# Designing a minibinder against a Cetobacterium LytTR family transcriptional regulator

Target, a LytTR family transcriptional regulator from Cetobacterium (possibly a single domain): MIKIRVDIEEKLKILLEETLEYKFIEKEELEEEIFLIDISRENLLEKIKDSAKKNIPVIVLLGKENIREMRKLLKLEYIEDCVLRQDIFELEEAIEKILQNKKNYKEFYLNDTYQRGIVEISEVIYITYCRVSRKTEIHLFTDKIFTVKSSFSEVEEKIIKIKDFYKLDRGTIINISLIRSLDYKEERIIFKDETYIYTSKAKLKELEEKRLLSFGKIIL

Starting minibinder: MKEILKKMSTDQVRALAKAYMARTGIDFEDLVDRLGDDTLSDEERERATFALEILRARKEARKRERAQ

Predicted structure:
Amino acid sequence: MIKIRVDIEEKLKILLEETLEYKFIEKEELEEEIFLIDISRENLLEKIKDSAKKNIPVIVLLGKENIREMRKLLKLEYIEDCVLRQDIFELEEAIEKILQNKKNYKEFYLNDTYQRGIVEISEVIYITYCRVSRKTEIHLFTDKIFTVKSSFSEVEEKIIKIKDFYKLDRGTIINISLIRSLDYKEERIIFKDETYIYTSKAKLKELEEKRLLSFGKIIL
Amino acid sequence: MKEILKKMSTDQVRALAKAYMARTGIDFEDLVDRLGDDTLSDEERERATFALEILRARKEARKRERAQ
């Protein structure tokens, strides 16, 4: 179920819940796909900028009296769309366009000292700081590694907002969609290409709850 | 009438909803206000309720199409 965080009037929220096939939430959970806010809300610009920094697309609802402000808002480049409150079909289309664009956001540009590449996000297995090389390594499917000039913290800021990237520890981010199995005996995460990394049993349990027990699986 | 709505596609119900709301002068913002107003006449309430039923039917049609 697609989650949309809302900062709108309660009556409107109820009507949207009755007429649209999304889950509307009021709390910031960082699992929401979209932030929907009414132009009349206090601290509008602060809230929009905060959401944009977290890579959560923003739609602003407005009335006919606010059409003049619509162009100004779109120029700020912090929002994806402005929609009139009266137009539920345009709102749904704006939401669906954003969701389609997220499915099409598929690639990194990686810039190493000696090579440049475009890789699909689905090829990235894990990202680690290598203490020996003192560089951030991007580990790709079939045992390929890019070493990037960006610090681990800079890479983390860009990557952690992408679906299925999970911070394992201070120097490791993994793509949980590529986990094949969790090995409690050897205390390791085994990926779909048979590579692995070590972690604690506590982290293995945390990953099991997040990845392997999630909705949509046949349990054997 | 509800039986017909259950058989319509998402696009068909969307077109019906747009046509009904245009003919009656009801928009989505007005619908919110009207449904919360205890002073509505029976006719006004019935029109708002039917507009909402058409929108719910679109939601249900979309669910069926995605499940297939």
């Amino acid at each position: 179920m697609i989650k949309i965080r809302v900062d709108i009037e309660e009556k409107l929220k109820i009507l949207l819940e009755e007429t649209l096939e999304y889950k509307f939430i009021e709390k910031e959970e960082l699992e929401e796909e979209i932030f929907l806010i009414d132009i009349s809300r206090e601290n509008l610009l602060e809230k929009i900028k905060d959401s944009a920094k977290k890579n959560i697309p923003v739609i602003v609802l407005l009335g006919k009296e606010n059409i003049r402000e619509m162009r100004k808002l779109l120029k700020l480049e912090y929002i994806e769309d402005c929609v009139l409150r009266q137009d539920i079909f345009e709102l749904e289309e704006a939401i669906e366009k954003i969701l389609q664009n997220k499915k099409n956001y598929k690639e990194f540009y990686l810039n190493d000292t000696y090579q440049r590449g475009i890789v699909e996000i689905s090829e990235v297995i894990y990202i680690t700081y290598c203490r020996v090389s003192r560089k951030t390594e991007i580990h790709l499917f079939t045992d390929k590694i890019f070493t990037v000039k960006s610090s681990f913290s800079e890479v983390e800021e860009k990557i952690i907002k992408i679906k299925d990237f999970y911070k394992l520890d201070r120097g490791t981010i993994i793509n949980i969609s590529l986990i094949r199995s969790l090995d409690y005996k050897e205390e390791r995460i085994i990926f779909k290409d048979e590579t692995y990394i070590y972690t604690s049993k506590a982290k293995l349990k945390e990953l099991e709850e997040k990845r392997l027990l999630s909705f949509g699986k046949i349990i054997l | 009438m509800k039986e017909i709505l259950k058989k319509m596609s998402t696009d068909q119900v969307r077109a019906l909803a747009k046509a009904y709301m245009a003919r009656t002068g009801i928009d989505f913002e007005d619908l919110v206000d009207r449904l919360g107003d205890d002073t509505l006449s029976d006719e006004e309430r019935e029109r708002a309720t039917f507009a909402l039923e058409i929108l719910r039917a679109r939601k249900e049609a979309r669910k069926r199409e995605r499940a297939q």

All structures and binding effects described here were predicted by computation, not measured.

## Mutant 1: K18L

Binder Lys18, in helix 2, lay against target Phe89. The K18L mutant was predicted to be better able to bind the target, and it became the parent, the design on which further mutations were made. Leu18 kept the same partner, probably offering the aromatic ring a more suitable nonpolar surface without bringing a charge near it.

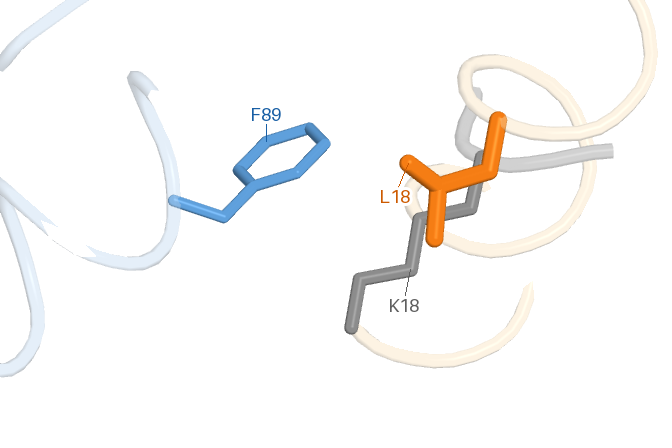
K18L beside target Phe89, with the old side chain in gray, the new one in orange and target residues in blue. Dashes in these pictures mark polar contacts in a single prediction; only those that persist from model to model count as bonds in the text.

## Mutant 2: L31V

Binder Leu31, in helix 3, rested on target Leu15. Modelled with the target, L31V appeared a much weaker binder, and it was discarded. No reliable binding arrangement emerged. Valine is shorter than leucine and less favorable in helices, so it may have failed to reach Leu15 or unsettled helix 3.

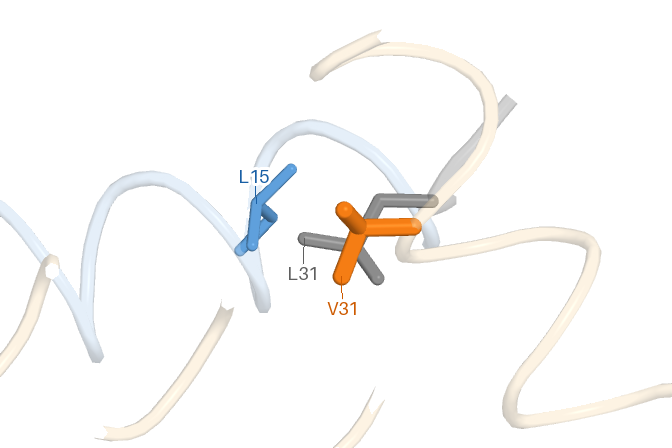
L31V with target Leu15.

## Mutant 3: L55Y

Binder Leu55, in helix 4, touched target Thr19 and Phe89. L55Y pushed predicted binding downward, and the parent was retained. Tyr55 kept both partners and reached target Ile88, but binder Val32 lost contact with target Leu15. The ring may have shifted the binder, or its hydroxyl may have suited these largely nonpolar surroundings poorly.

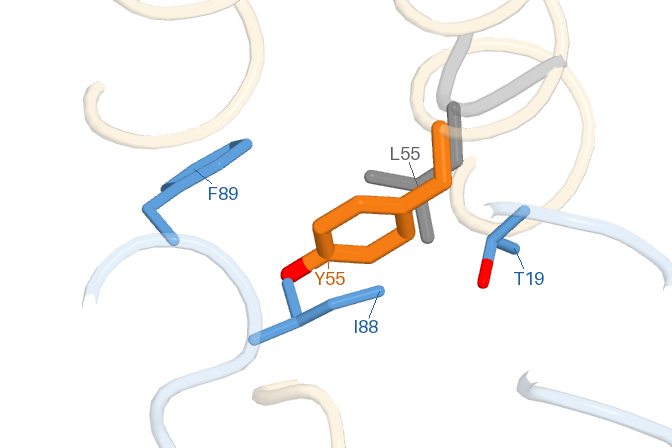
L55Y among target Thr19, Ile88 and Phe89.

## Mutant 4: R58N, K59Y and R66Y

These mutations all lay in binder helix 4. Arg58 touched target Phe89 and formed a salt bridge with Glu92. Lys59 lay along target Thr19, Leu20 and Glu21, hydrogen bonding to the backbone of Glu17 and Leu20, while Arg66 paired with target Glu21 and Glu96.

The modelled complex was far less tight than the parent's, and the mutant was dropped. Its position on the target was uncertain. Removing three positive charges from an acidic surface was a plausible cause, although no single mutation could be blamed.

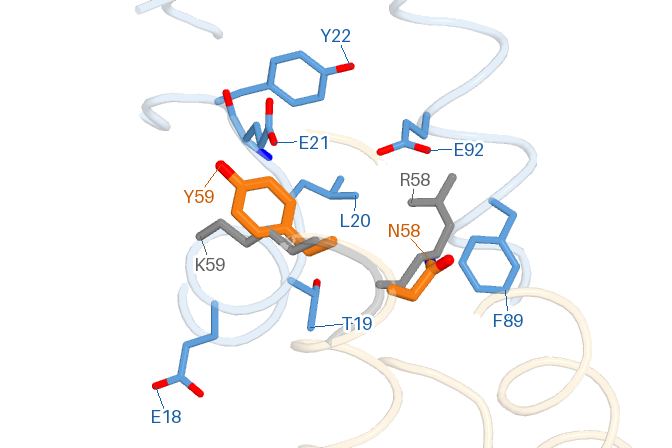
K59Y and R58N, laid onto the parent's pose, near target residues including Thr19, Glu21, Phe89 and Glu92.

## Mutant 5: D27P, V32F and R66T

Binder Asp27, in the loop before helix 3, touched target Gln86. Val32, within that helix, met target Lys11, Leu12 and Leu15, and Arg66 formed salt bridges with target Glu21 and Glu96.

This mutant was expected to be much less able to bind, and it was set aside. It could not be placed reliably on the target. Crowding by phenylalanine, backbone restriction by proline and loss of the salt bridges could each have contributed.

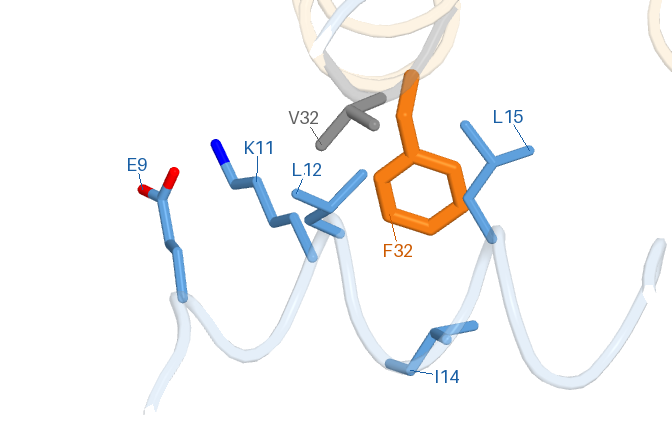
V32F near target residues including Lys11, Leu12 and Leu15.

## Mutant 6: V32A

Binder Val32 sat against target Lys11, Leu12 and Leu15. In the model, V32A appeared a much stronger binder, and it became the parent. Ala32 touched only Lys11 and Leu12. Binder Asp33 gained a salt bridge with target Lys11, while binder Glu29 lost contact with target Gln86. The small, helix-favoring alanine probably let helix 3 settle more comfortably against the target.

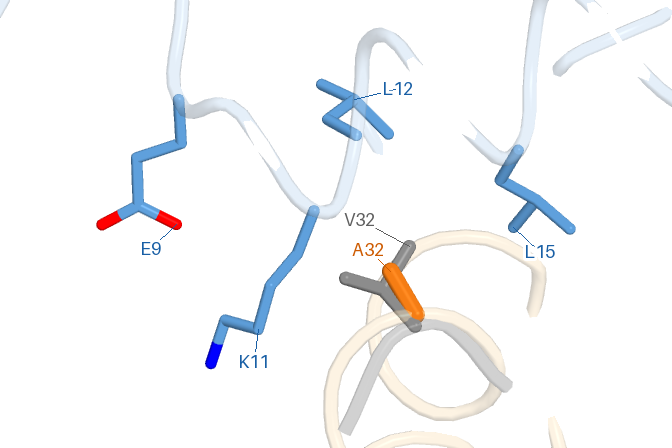
V32A with target Glu9, Lys11, Leu12 and Leu15.

## Mutant 7: F28P

Binder Phe28, at the start of helix 3, nestled among target Leu12, Leu15, Leu16, Gln86 and Ile88. F28P drove predicted binding sharply downward and was rejected. Pro28 reached only Gln86 and Ile88. Binder Ala32 picked up target Leu15, but the salt bridge from binder Asp33 to target Lys11 disappeared. Proline was probably too small to fill the hydrophobic site vacated by the ring.

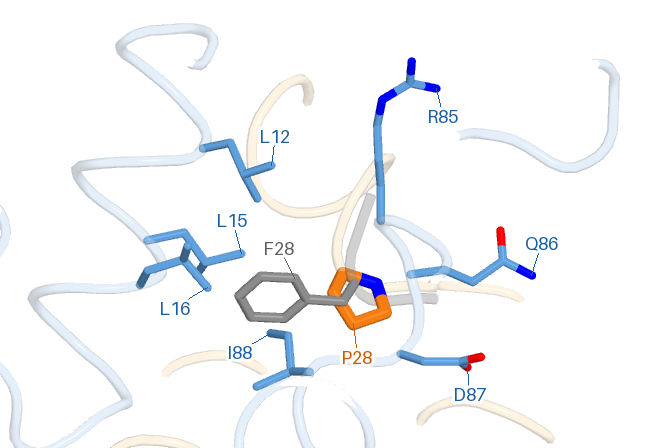
F28P near target residues including Leu12, Leu15, Leu16, Gln86 and Ile88.

## Mutant 8: R58G

Binder Arg58 lay on target Phe89 and paired with target Glu92. The R58G complex was computed to be less tight than the parent's, so arginine stayed. Gly58 made no consistent contact with the target. The loss of both packing and charge pairing probably mattered, and glycine may also have loosened helix 4.

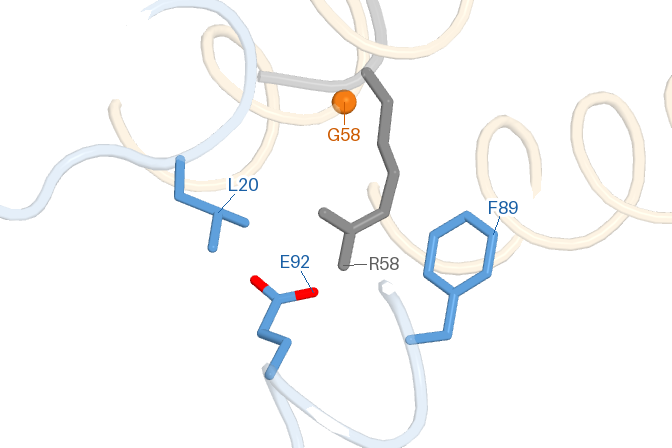
R58G with target Leu20, Phe89 and Glu92.

## Mutant 9: F28M, R56N and K63E

Binder Phe28 occupied the site lined by target Leu12, Leu15, Leu16, Gln86 and Ile88. In binder helix 4, Arg56 paired with target Glu18, and Lys63 touched and hydrogen bonded to target Glu21.

The mutations were predicted to leave the binder far less able to bind, and none was kept. No dependable complex was obtained. Methionine may have replaced the ring poorly, and the other mutations made the binder more negative beside target glutamates, but these effects could not be separated.

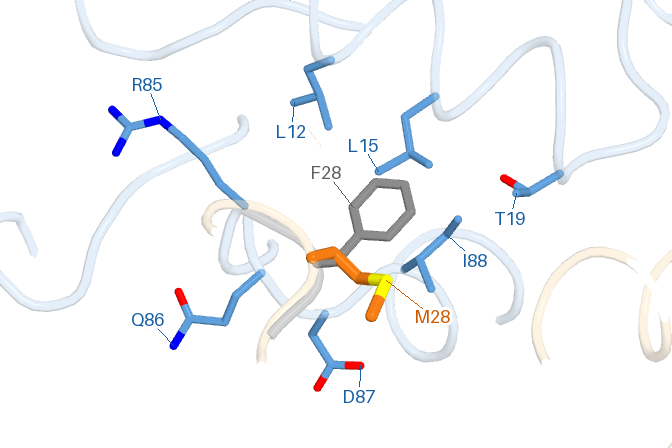
F28M near target residues including Leu12, Leu15, Thr19 and Ile88.

## Mutant 10: D42R, L55F and R58Y

All three sites lay in binder helix 4. Asp42 had no lasting target contact, Leu55 touched target Thr19 and Phe89, and Arg58 engaged target Phe89 and Glu92.

Modelled in complex, this mutant appeared a stronger binder, and it became the parent. Arg42 made no regular contact either. Phe55 met target Thr19, Ile88 and Phe89, while Tyr58 lay against Phe89 and Glu92 and hydrogen bonded to the latter. Elsewhere, binder Phe28, Ala32 and Leu52 gained contacts with target Thr19, Leu15 and Glu18, respectively, and binder Lys59 lost its hydrogen bond to target Leu20.

Phe55 reached the same residues as Tyr55 had, hinting that the hydroxyl had been the earlier difficulty. Because the mutations came together, however, none could be credited individually.

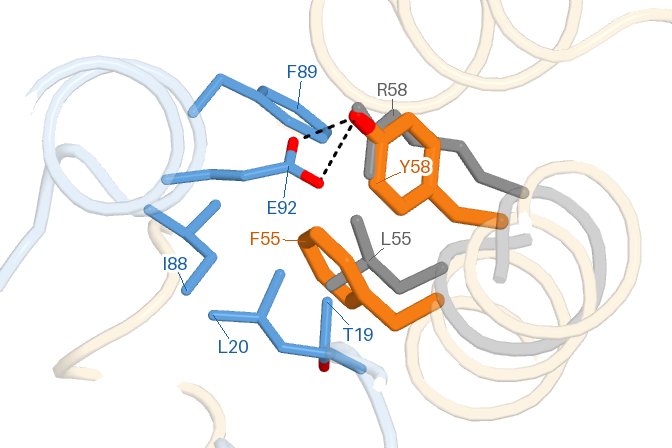
R58Y and L55F with target Thr19, Leu20, Ile88, Phe89 and Glu92.

## Mutant 11: E29G

Binder Glu29, in helix 3, touched target Arg85 and Gln86 and formed a salt bridge with the arginine. E29G sent predicted binding steeply downward and was discarded. Gly29 only grazed these loop residues. Binder Ala32 also lost target Leu12, and binder Phe55 lost target Phe89, suggesting that the glutamate had helped to position the wider interface.

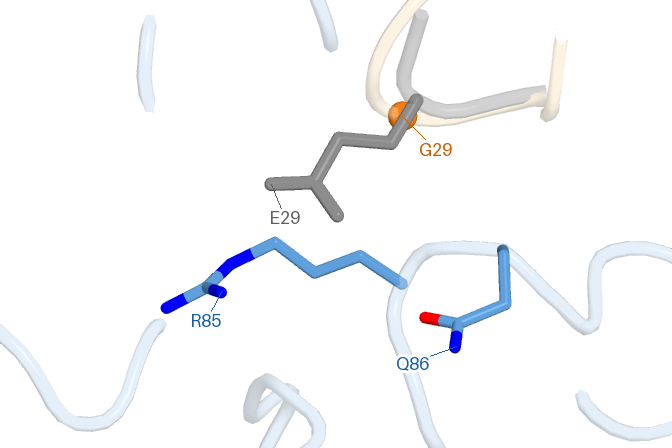
E29G with target Arg85 and Gln86.

## Mutant 12: L18K

Binder Leu18 rested on target Phe89, and L18K restored the starting residue. The complex was predicted to be less tight than the parent's, so leucine was retained. Lys18 still touched Phe89, but binder Ala32 lost target Leu15. Together with mutant 1, this suggested that the site preferred a nonpolar side chain.

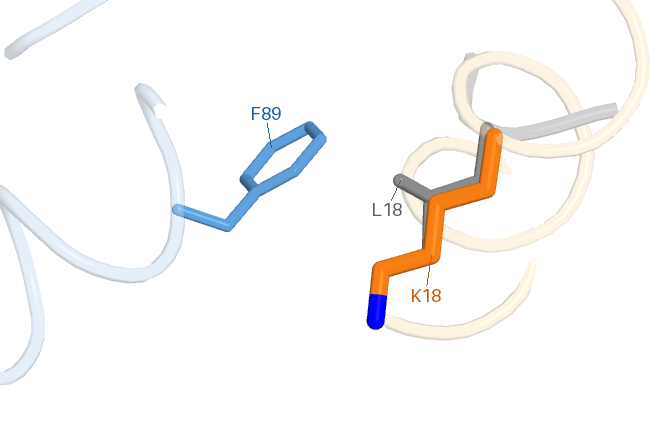
L18K beside target Phe89.

## Mutant 13: A32E

Binder Ala32 contacted target Lys11, Leu12 and Leu15. The A32E mutant was expected to be much less able to bind and was not kept. Glu32 touched Lys11 and Leu15 but not Leu12, and the salt bridge from binder Glu29 to target Arg85 was lost. Binder Asp33 no longer lay near the like-charged target Glu9, but any relief was evidently insufficient. A larger, charged residue probably fitted poorly beside the leucines.

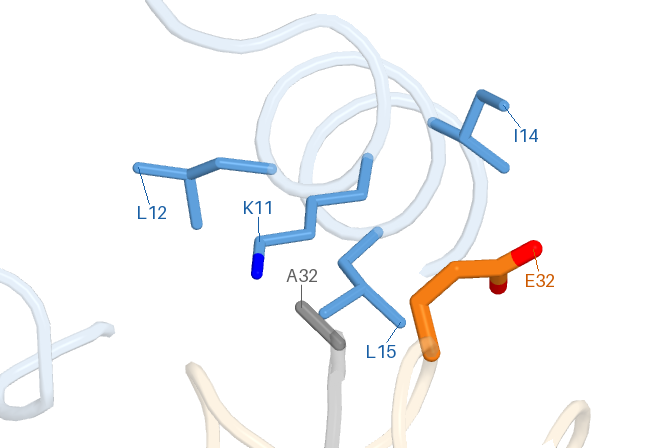
A32E with target Lys11, Leu12, Ile14 and Leu15.

## Mutant 14: A48R

Binder Ala48, in helix 4, had no persistent target contact. In the model, A48R seemed about the same as a binder, and the parent stood. Arg48 likewise stayed clear of the target, which probably explained the tolerance. Binder Leu35 gained packing and a hydrogen bond with target Lys11, while binder Ala32 lost that partner and binder Leu52 lost target Glu18.

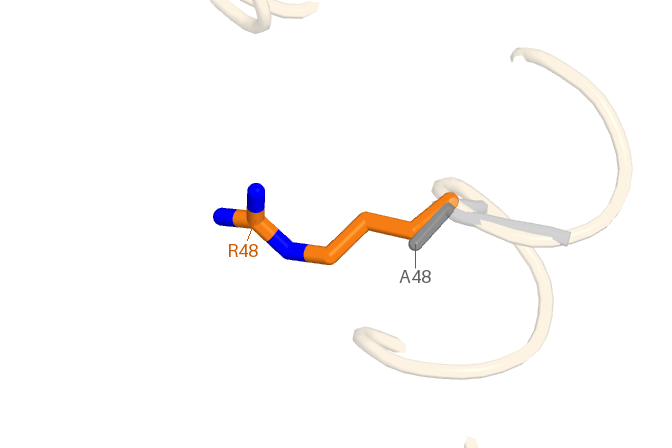
A48R, with no target residue close enough to be drawn.

## Mutant 15: A17L, R56N and K63Y

Binder Ala17, in helix 2, touched target Phe89. Binder Arg56 lay against target Glu18 in a salt bridge, and Lys63 contacted target Glu21.

Together the mutations pushed predicted binding far downward, and they were abandoned. The binder's placement was unresolved. Leucine may have crowded Phe89, and two positive charges were removed near glutamates. R56N had also appeared in mutant 9, but it was never tested alone.

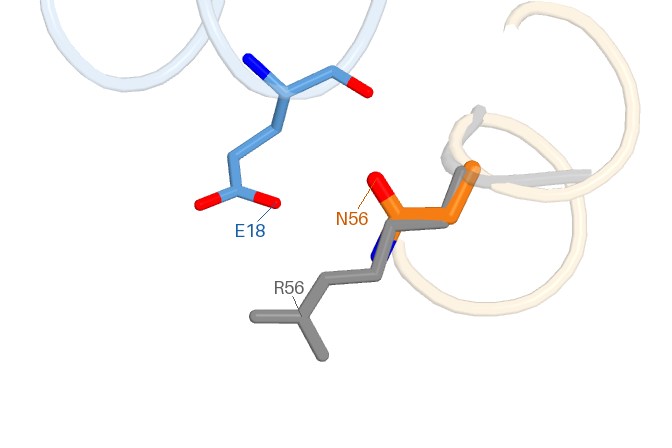
R56N, laid onto the parent's pose, beside target Glu18.

## Mutant 16: R14L

Binder Arg14, in helix 2, lay against target Phe89. The R14L complex was computed to be much less tight than the parent's, and arginine was kept. Leu14 still touched Phe89, but binder Leu18, Phe28 and Ala32 lost target Phe89, Thr19 and Leu15, respectively. The local contact did not explain this broad disturbance. Arginine's positive charge may have mattered near the acidic target surface.

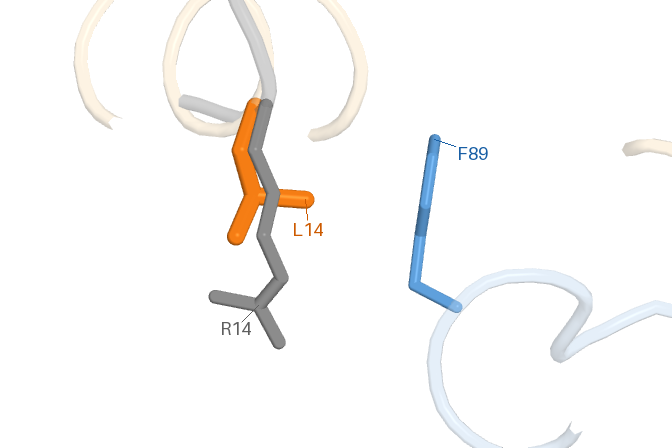
R14L beside target Phe89.

## Mutant 17: D33G, R34M and D38P

Binder Asp33, in helix 3, lay close to the like-charged target Glu9. Neither Arg34 beside it nor Asp38 in the following loop made steady contact with the target.

This mutant was predicted to be better able to bind, and all three mutations were adopted. Gly33 only brushed target Lys11, while Met34 and Pro38 remained outside the interface. Relief of charge repulsion or a stiffer loop might have helped, although neither was tested separately.

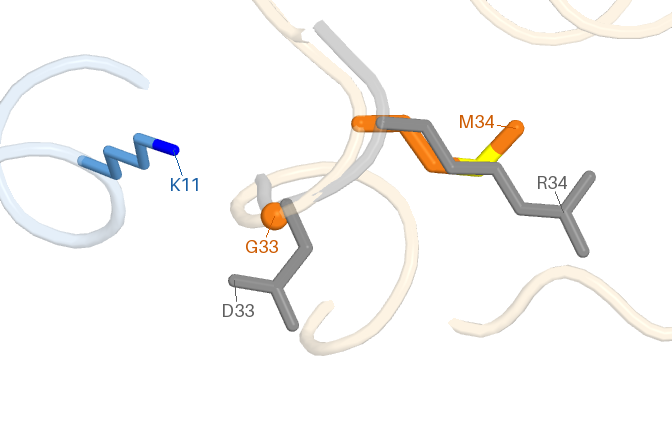
D33G and R34M with target Lys11.

## The final design

Mutant 17 was the best design overall, predicted to bind far better than the starting minibinder and with a confidently modelled interface. It carried K18L, V32A, D33G, R34M, D38P, D42R, L55F and R58Y.

Final sequence: MKEILKKMSTDQVRALALAYMARTGIDFEDLAGMLGDPTLSREERERATFALEIFRAYKEARKRERAQ

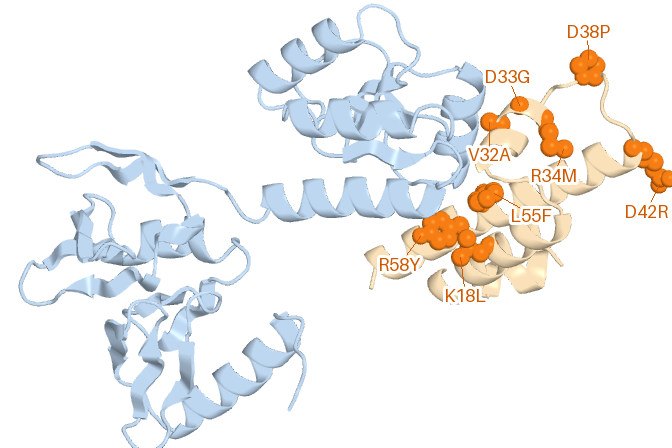
The final complex, with the target in pale blue, the binder in pale orange and side chains that differ from the start as orange spheres.

## What the target wanted from a binder

The predictions favored close hydrophobic packing around target Leu12, Leu15, Leu16 and Ile88. Binder Phe28 filled this site, with Leu31 on Leu15 and a small alanine at position 32. Beside them, binder Phe55 covered target Thr19 and Ile88. Target Phe89 was surrounded by binder Arg14, Ala17, Leu18 and Tyr58. Leucine was preferred to lysine at position 18, but arginine to leucine at position 14. The aromatic residues at 55 and 58 were supported only as part of a combination.

Around this core, the predictions favored complementary charges. Binder Glu29 paired with target Arg85, while Arg56, Lys59, Arg62, Lys63 and Arg66 in binder helix 4 faced target Glu18, Glu21, Glu92 and Glu96. Evidence for those basic residues came from modelled contacts and combined mutations only.

The binder changes to avoid, according to the predictions, were proline at 28, valine at 31, larger side chains at 32, glycine at 29 or 58, tyrosine at 55, and the removal of several positive charges from the target-facing side of helix 4.